Side-chain choices for a minibinder against a DUF433 domain-containing protein

Target, a DUF433 domain-containing protein: MTLKELETQLLALTPEEKAQAIQILAQSLSNPWKGIEKTPGVCGGDARIANTRIPVWSLVNYRRLGASDGRILQDFPQLSAEDLVNAWNYSQAHPGEMEAAIQRNEED

Starting design, a 76-residue minibinder: SREERIAATKKELDDLAAKLKEVLKTKPVPEVIRKAVEWNIRLWEKNRDKFGDEDEPDDDQLVEPMQALLAAALAQ

The site on the target combines nonpolar side chains, including W57, Y62, L65 and F76, with charged and polar ones such as R53, R71, D75, N105 and E106. The binder meets it with helix 2, helix 3 and the loop between them. All structures and changes in binding described here are computed predictions, not experimental observations. Each round tests a mutation against the baseline, the best design up to that point.

1. Binder P65, in helix 3, lightly touches target R53, I54, P55, S58 and F76. What does P65V do? Result: The mutation is predicted to be deleterious, and the starting design remains the baseline. The variant has no reliably modelled binding arrangement, so its contacts are unknown. Proline's compact ring may fit among these target residues better than branched valine does.

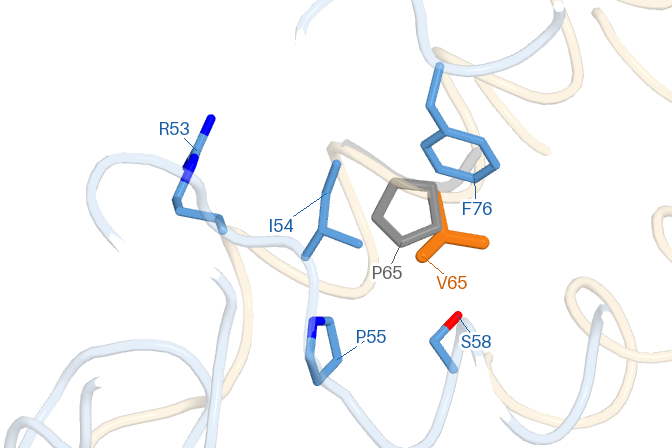
P65V overlaid on the baseline pose near target R53, I54, P55, S58 and F76, with the old side chain gray, the new one orange and target residues blue. Dashes in these pictures mark polar contacts in a single prediction; the text follows the consensus of the predictions, so the two can differ.

2. Binder P30 sits in a loop and grazes target R71. How does P30Q, which brings a flexible, polar side chain, fare? Result: The predicted effect is deleterious, so proline stays. The variant cannot be placed on the target with confidence. Proline restricts the backbone, and it may help hold the loop that leads into helix 2.

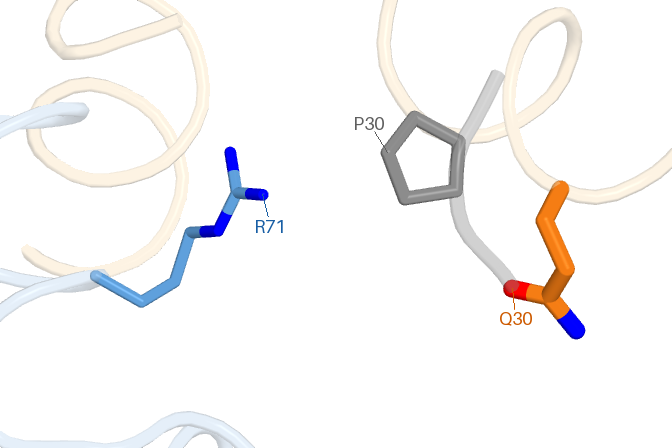
P30Q overlaid on the baseline pose, beside target R71.

3. In helix 2, binder I33 makes slight contact with target Y62, R71 and D75. What comes of I33L, which keeps the size of the side chain but moves its branch? Result: This mutation is predicted to be strongly beneficial, and it enters the baseline. Leucine touches the same residues just as lightly, so the contacts do not explain the gain. One possibility is that leucine, which branches farther from the backbone, sits more comfortably in the helix.

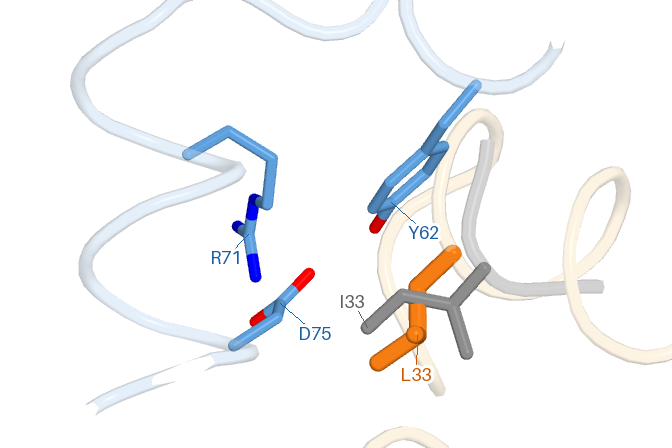
I33L with target Y62, R71 and D75.

4. Binder L43, also in helix 2, rests against target W57, N105 and E106. How does this mix of aromatic and polar neighbors receive L43E? Result: The change is predicted to be strongly deleterious, and leucine is retained. No dependable model of the complex emerges. Glutamate probably covers the ring of target W57 poorly, and its negative charge may repel target E106.

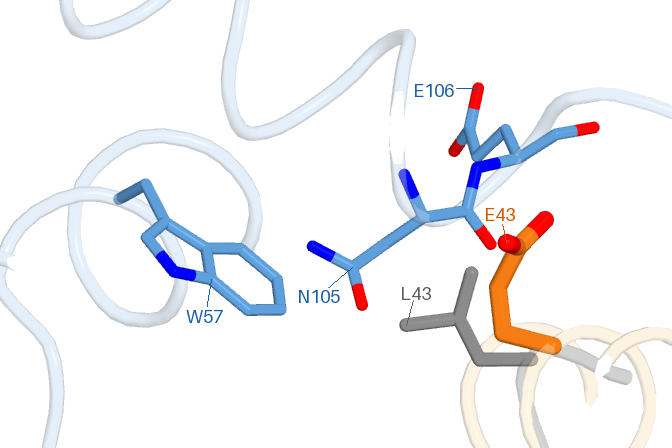
L43E overlaid on the baseline pose, with target W57, N105 and E106.

5. Binder D60, in the loop before helix 3, lies against target R53, forms a salt bridge with it and hydrogen-bonds to the backbone of target C43. What happens with D60P? Result: Proline is predicted to be strongly deleterious and is not kept. The binder's position becomes uncertain. Proline cannot pair with arginine's positive charge, which is a likely cost, and it may also distort the loop.

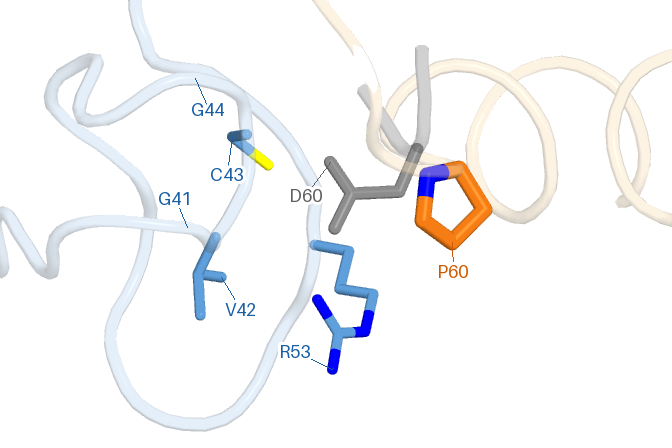
D60P overlaid on the baseline pose, near target C43, G44 and R53.

6. Next in that loop, binder Q61 nestles against target C43, P55 and W57 and hydrogen-bonds to W57. What is the effect of the large aromatic ring in Q61W? Result: It is predicted to be deleterious, leaving the baseline unchanged. Tryptophan contacts the same residues and also target N105, but the hydrogen bond is gone. The extra nonpolar surface apparently does not make up for that polar link.

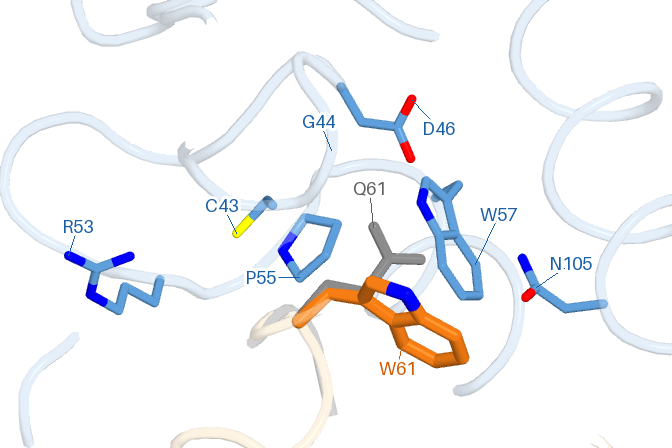
Q61W among target C43, P55, W57 and N105.

7. In the current baseline, binder W39 of helix 2 lies across target W57, S58, N61 and L65 and hydrogen-bonds to target E106. How does W39R fare, with a positive charge near that glutamate? Result: The prediction is strongly deleterious, and tryptophan stays. The variant has no trustworthy docked structure. Any attraction to target E106 seems insufficient to replace the fit of the broad ring in this baseline.

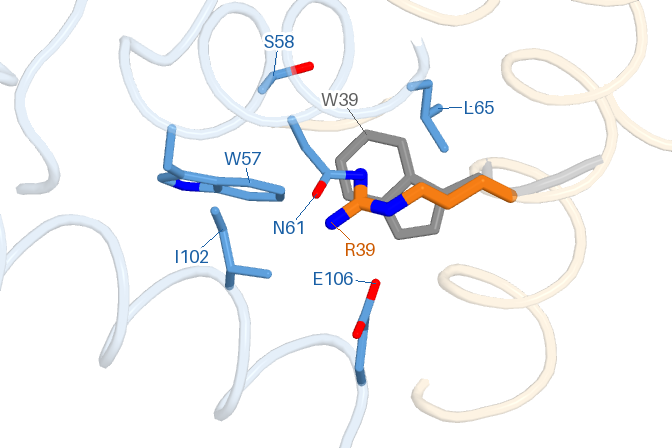
W39R overlaid on the baseline pose, with target W57, S58, N61, L65 and E106.

8. W39Q replaces the same binder tryptophan, which spans target W57 and L65, with an uncharged amide. What follows? Result: Glutamine is predicted to be strongly deleterious and is dropped. How this variant would sit on the target is unclear. Glutamine can donate a hydrogen bond as tryptophan does, so that ability alone appears not to be enough.

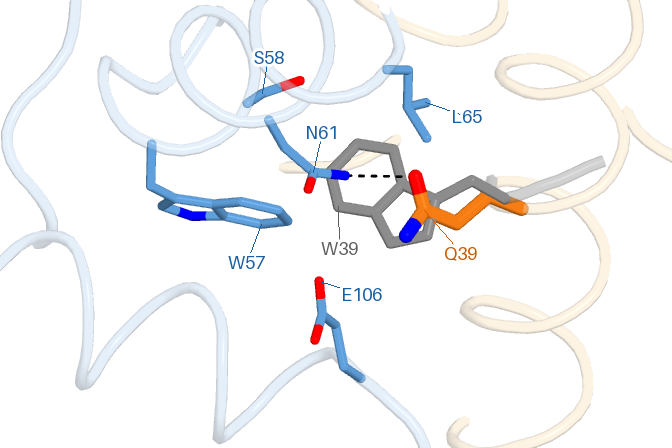
W39Q beside target W57, S58, N61, L65 and E106.

9. Back in the loop, binder Q61 contacts target C43, P55 and W57, with a hydrogen bond to the last. What does a short, nonpolar side chain do in Q61V? Result: A strongly deleterious effect is predicted, so glutamine remains. Valine touches the same three residues without the hydrogen bond. Binder D60 also loses its bond to the backbone of target C43, and binder E64 loses contact with target I54, suggesting that the disturbance spreads beyond the mutated position.

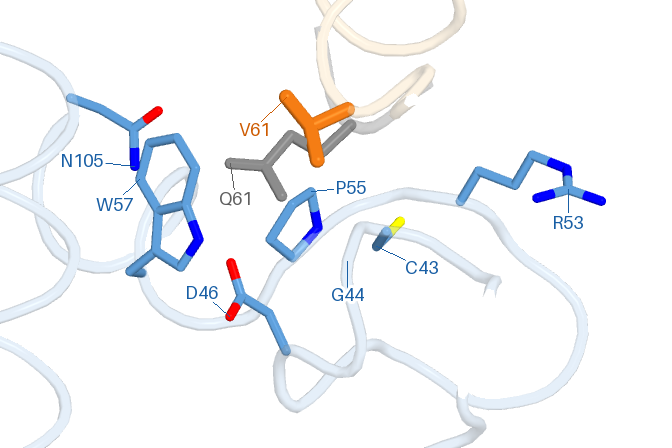
Q61V with target C43, R53, P55 and W57.

10. Q61Y places a ring tipped with a hydroxyl where binder Q61 meets target C43, P55 and W57. How does it compare? Result: Tyrosine is predicted to be about neutral, and the baseline keeps glutamine. The new side chain holds those contacts and hydrogen-bonds to target N105 instead of W57, while binder E64 loses contact with target I54. Taken with tryptophan and valine, this suggests that the position benefits from both packing and a hydrogen bond, though the partner can vary.

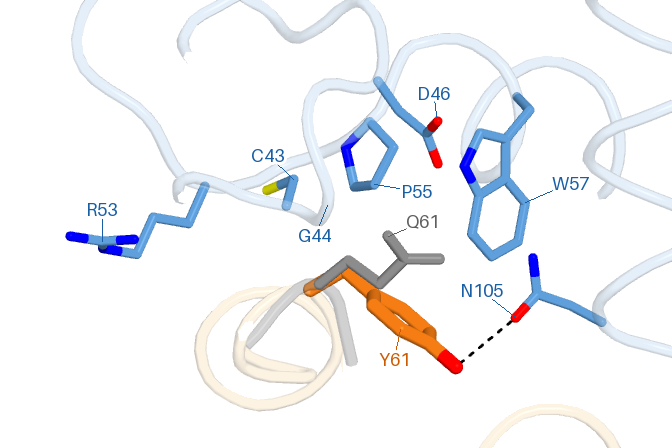
Q61Y near target C43, P55, W57 and N105.

11. Binder W39 covers target W57, S58, N61 and L65 and bonds to target E106. What if W39L keeps the position hydrophobic but makes it smaller? Result: Leucine is predicted to be strongly deleterious and is not carried forward. The complex cannot be modelled reliably. Hydrophobicity alone seems inadequate in this baseline, perhaps because leucine offers neither the flat ring nor a hydrogen bond.

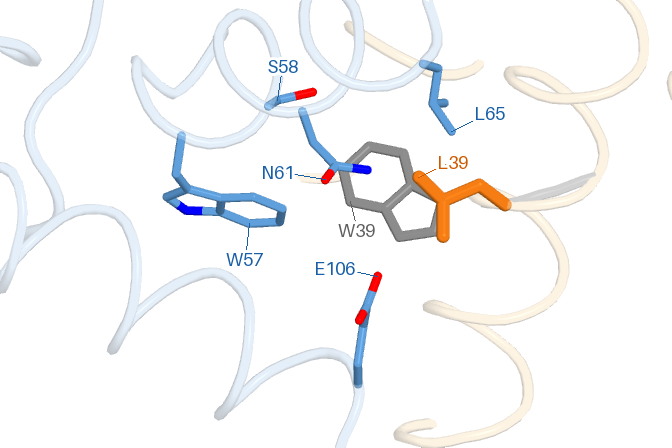
W39L overlaid on the baseline pose, near target W57, S58, N61, L65 and E106.

12. Binder D60 links the loop to target R53 and the backbone of target C43. How does flexible, uncharged methionine perform in D60M? Result: This mutation is predicted to be strongly deleterious, so aspartate stays. The variant's placement is again in doubt. Since both rigid proline and flexible methionine fare badly, the loss of aspartate's polar interactions is a likelier common cause than backbone strain.

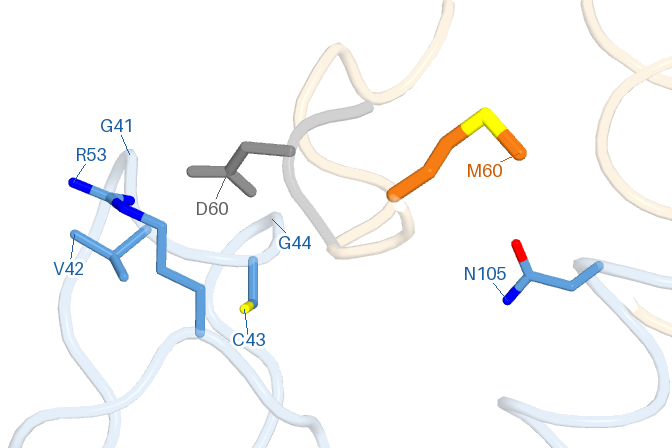
D60M overlaid on the baseline pose, with target C43, G44, R53 and N105.

13. Binder A36, in helix 2, presses against target Y62. What happens when A36G removes its methyl group? Result: The mutation is predicted to be beneficial and joins I33L in the baseline. Glycine only brushes target Y62 and L65. Elsewhere, binder L69 gains contact with target F76, while binder V32 loses target Y62 and binder E64 loses target I54. Glycine usually destabilizes a helix, but here the freed space may let the binder settle into a better overall fit.

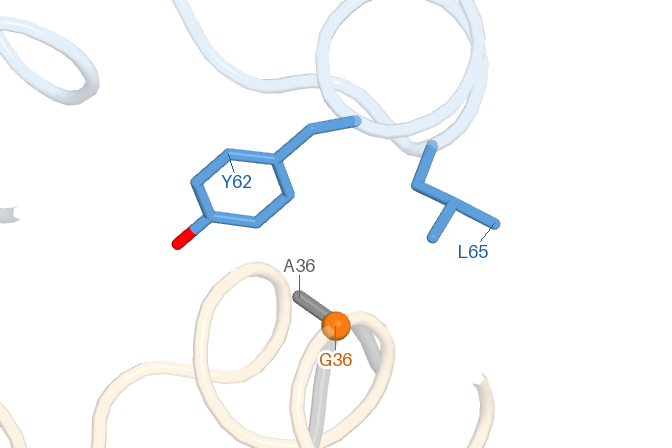
A36G beside target Y62 and L65.

14. With binder G36 one helical turn away, binder W39 still covers target W57, S58, N61 and L65 and bonds to target E106. What does small, polar serine do in W39S? Result: The predicted effect is roughly neutral, and tryptophan remains in the baseline. Serine gives up the ring's contacts and hydrogen-bonds to target N61, while binder Q61 loses a bond it makes to target N105 in this baseline. Serine's new bond may compensate, or A36G may have reduced the reliance on tryptophan. The other substitutions here precede A36G, so these explanations cannot be separated.

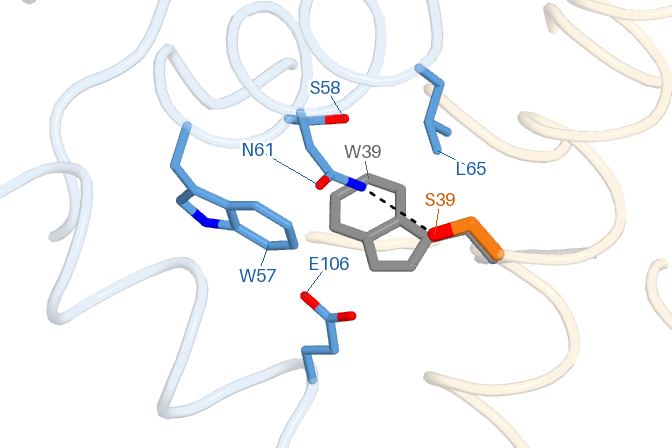
W39S with target W57, S58, N61, L65 and E106.

15. Farther along helix 2, binder N47 only just reaches target N105. What is the effect of N47K, with its longer, positively charged side chain? Result: Lysine is predicted to be beneficial, and the baseline becomes I33L/A36G/N47K. Binder K47 hydrogen-bonds to target N105, probably thanks to its greater reach. The nearby acidic target D108 may also favor a positive charge, although no salt bridge to it is modelled.

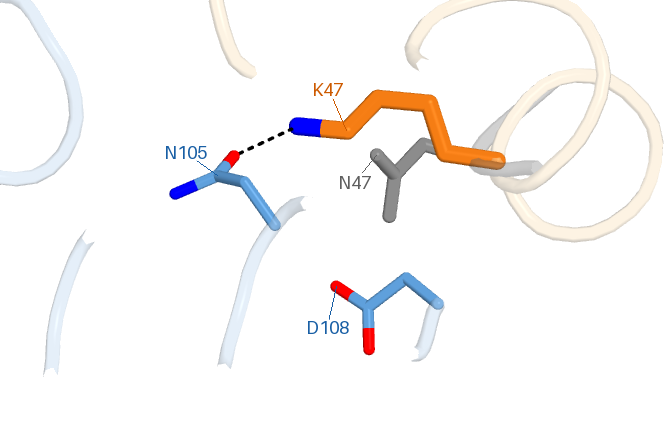
N47K near target N105 and D108.

16. Early in helix 2, binder V32 now sits against target G66, A67 and R71. How does lysine fare there in V32K? Result: It is predicted to be strongly deleterious, and valine is retained. Lysine contacts target G66 and hydrogen-bonds to its backbone but no longer rests on target A67 or R71. Binder K35 also loses contact with target L65, while binder Q61 gains a hydrogen bond to target W57. The lost packing, perhaps with repulsion from target R71, seems to outweigh the new bonds.

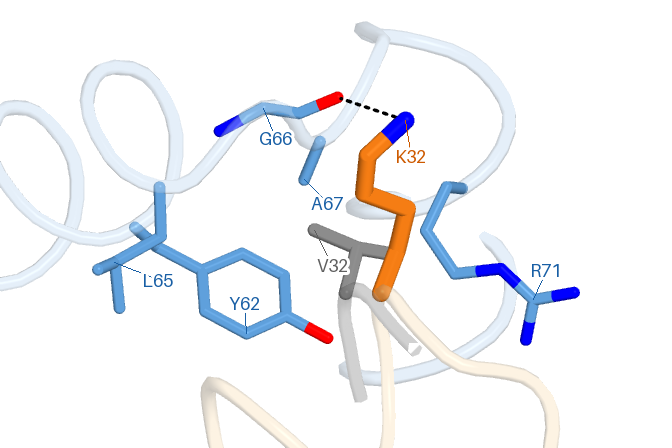
V32K among target Y62, L65, G66, A67 and R71.

17. Binder K47 in helix 2 hydrogen-bonds to target N105. What comes of K47Y, which offers a hydroxyl on a rigid ring? Result: Tyrosine is predicted to be strongly deleterious, so lysine stays. No convincing bound arrangement is found. The ring may be too bulky or inflexible for a polar patch that accommodates asparagine and favors lysine.

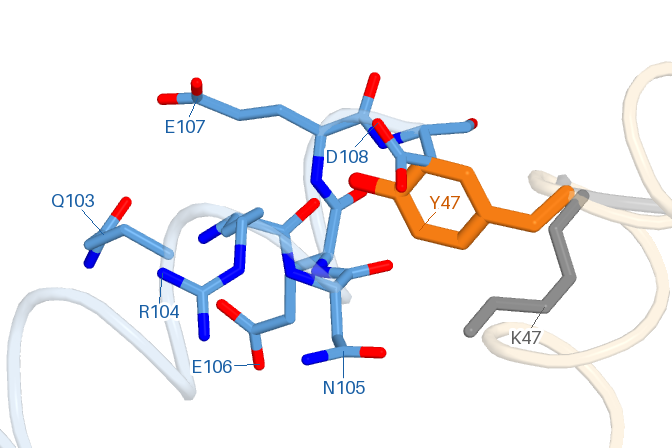
K47Y overlaid on the baseline pose, near target R104, N105, E106 and D108.

The best design overall carries I33L/A36G/N47K, a combination predicted to be strongly beneficial relative to the start, and its interface is modelled with confidence.

Final design: SREERIAATKKELDDLAAKLKEVLKTKPVPEVLRKGVEWNIRLWEKKRDKFGDEDEPDDDQLVEPMQALLAAALAQ

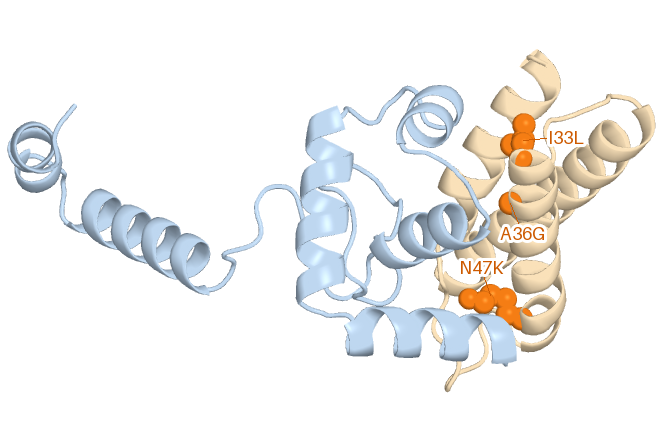
The whole final complex, with the target pale blue, the binder pale orange and the side chains that differ from the start shown as orange spheres.

Along binder helix 2, the predictions favor nonpolar packing supported by polar links. Binder V32 meets target G66, A67 and R71, and binder L43 covers target W57. Binder K47 reaches target N105, and binder R42 forms a salt bridge with target E106. Light contacts deserve attention too, since leucine is favored over isoleucine at binder position 33 and glycine over alanine at 36. Tryptophan at binder position 39 supplies broad contact, although serine does about as well in a design carrying G36.

In the binder's connecting loop, the predictions favor aspartate at 60, paired with target R53, and a side chain at 61 that both packs and hydrogen-bonds, as glutamine and tyrosine do. In helix 3, binder E64 lies against target T52, R53 and I54, while binder A68, L69 and A72 together cover target Y62, D75 and F76. These four binder positions are not varied, so their preferences remain open.

The predictions argue against lysine at binder position 32, glutamate at 43, tyrosine at 47 and nonpolar replacements at 60 or 61. They also disfavor exchanging the binder's P30 for glutamine or its P65 for valine and, at least while binder position 36 is alanine, placing arginine, glutamine or leucine at 39.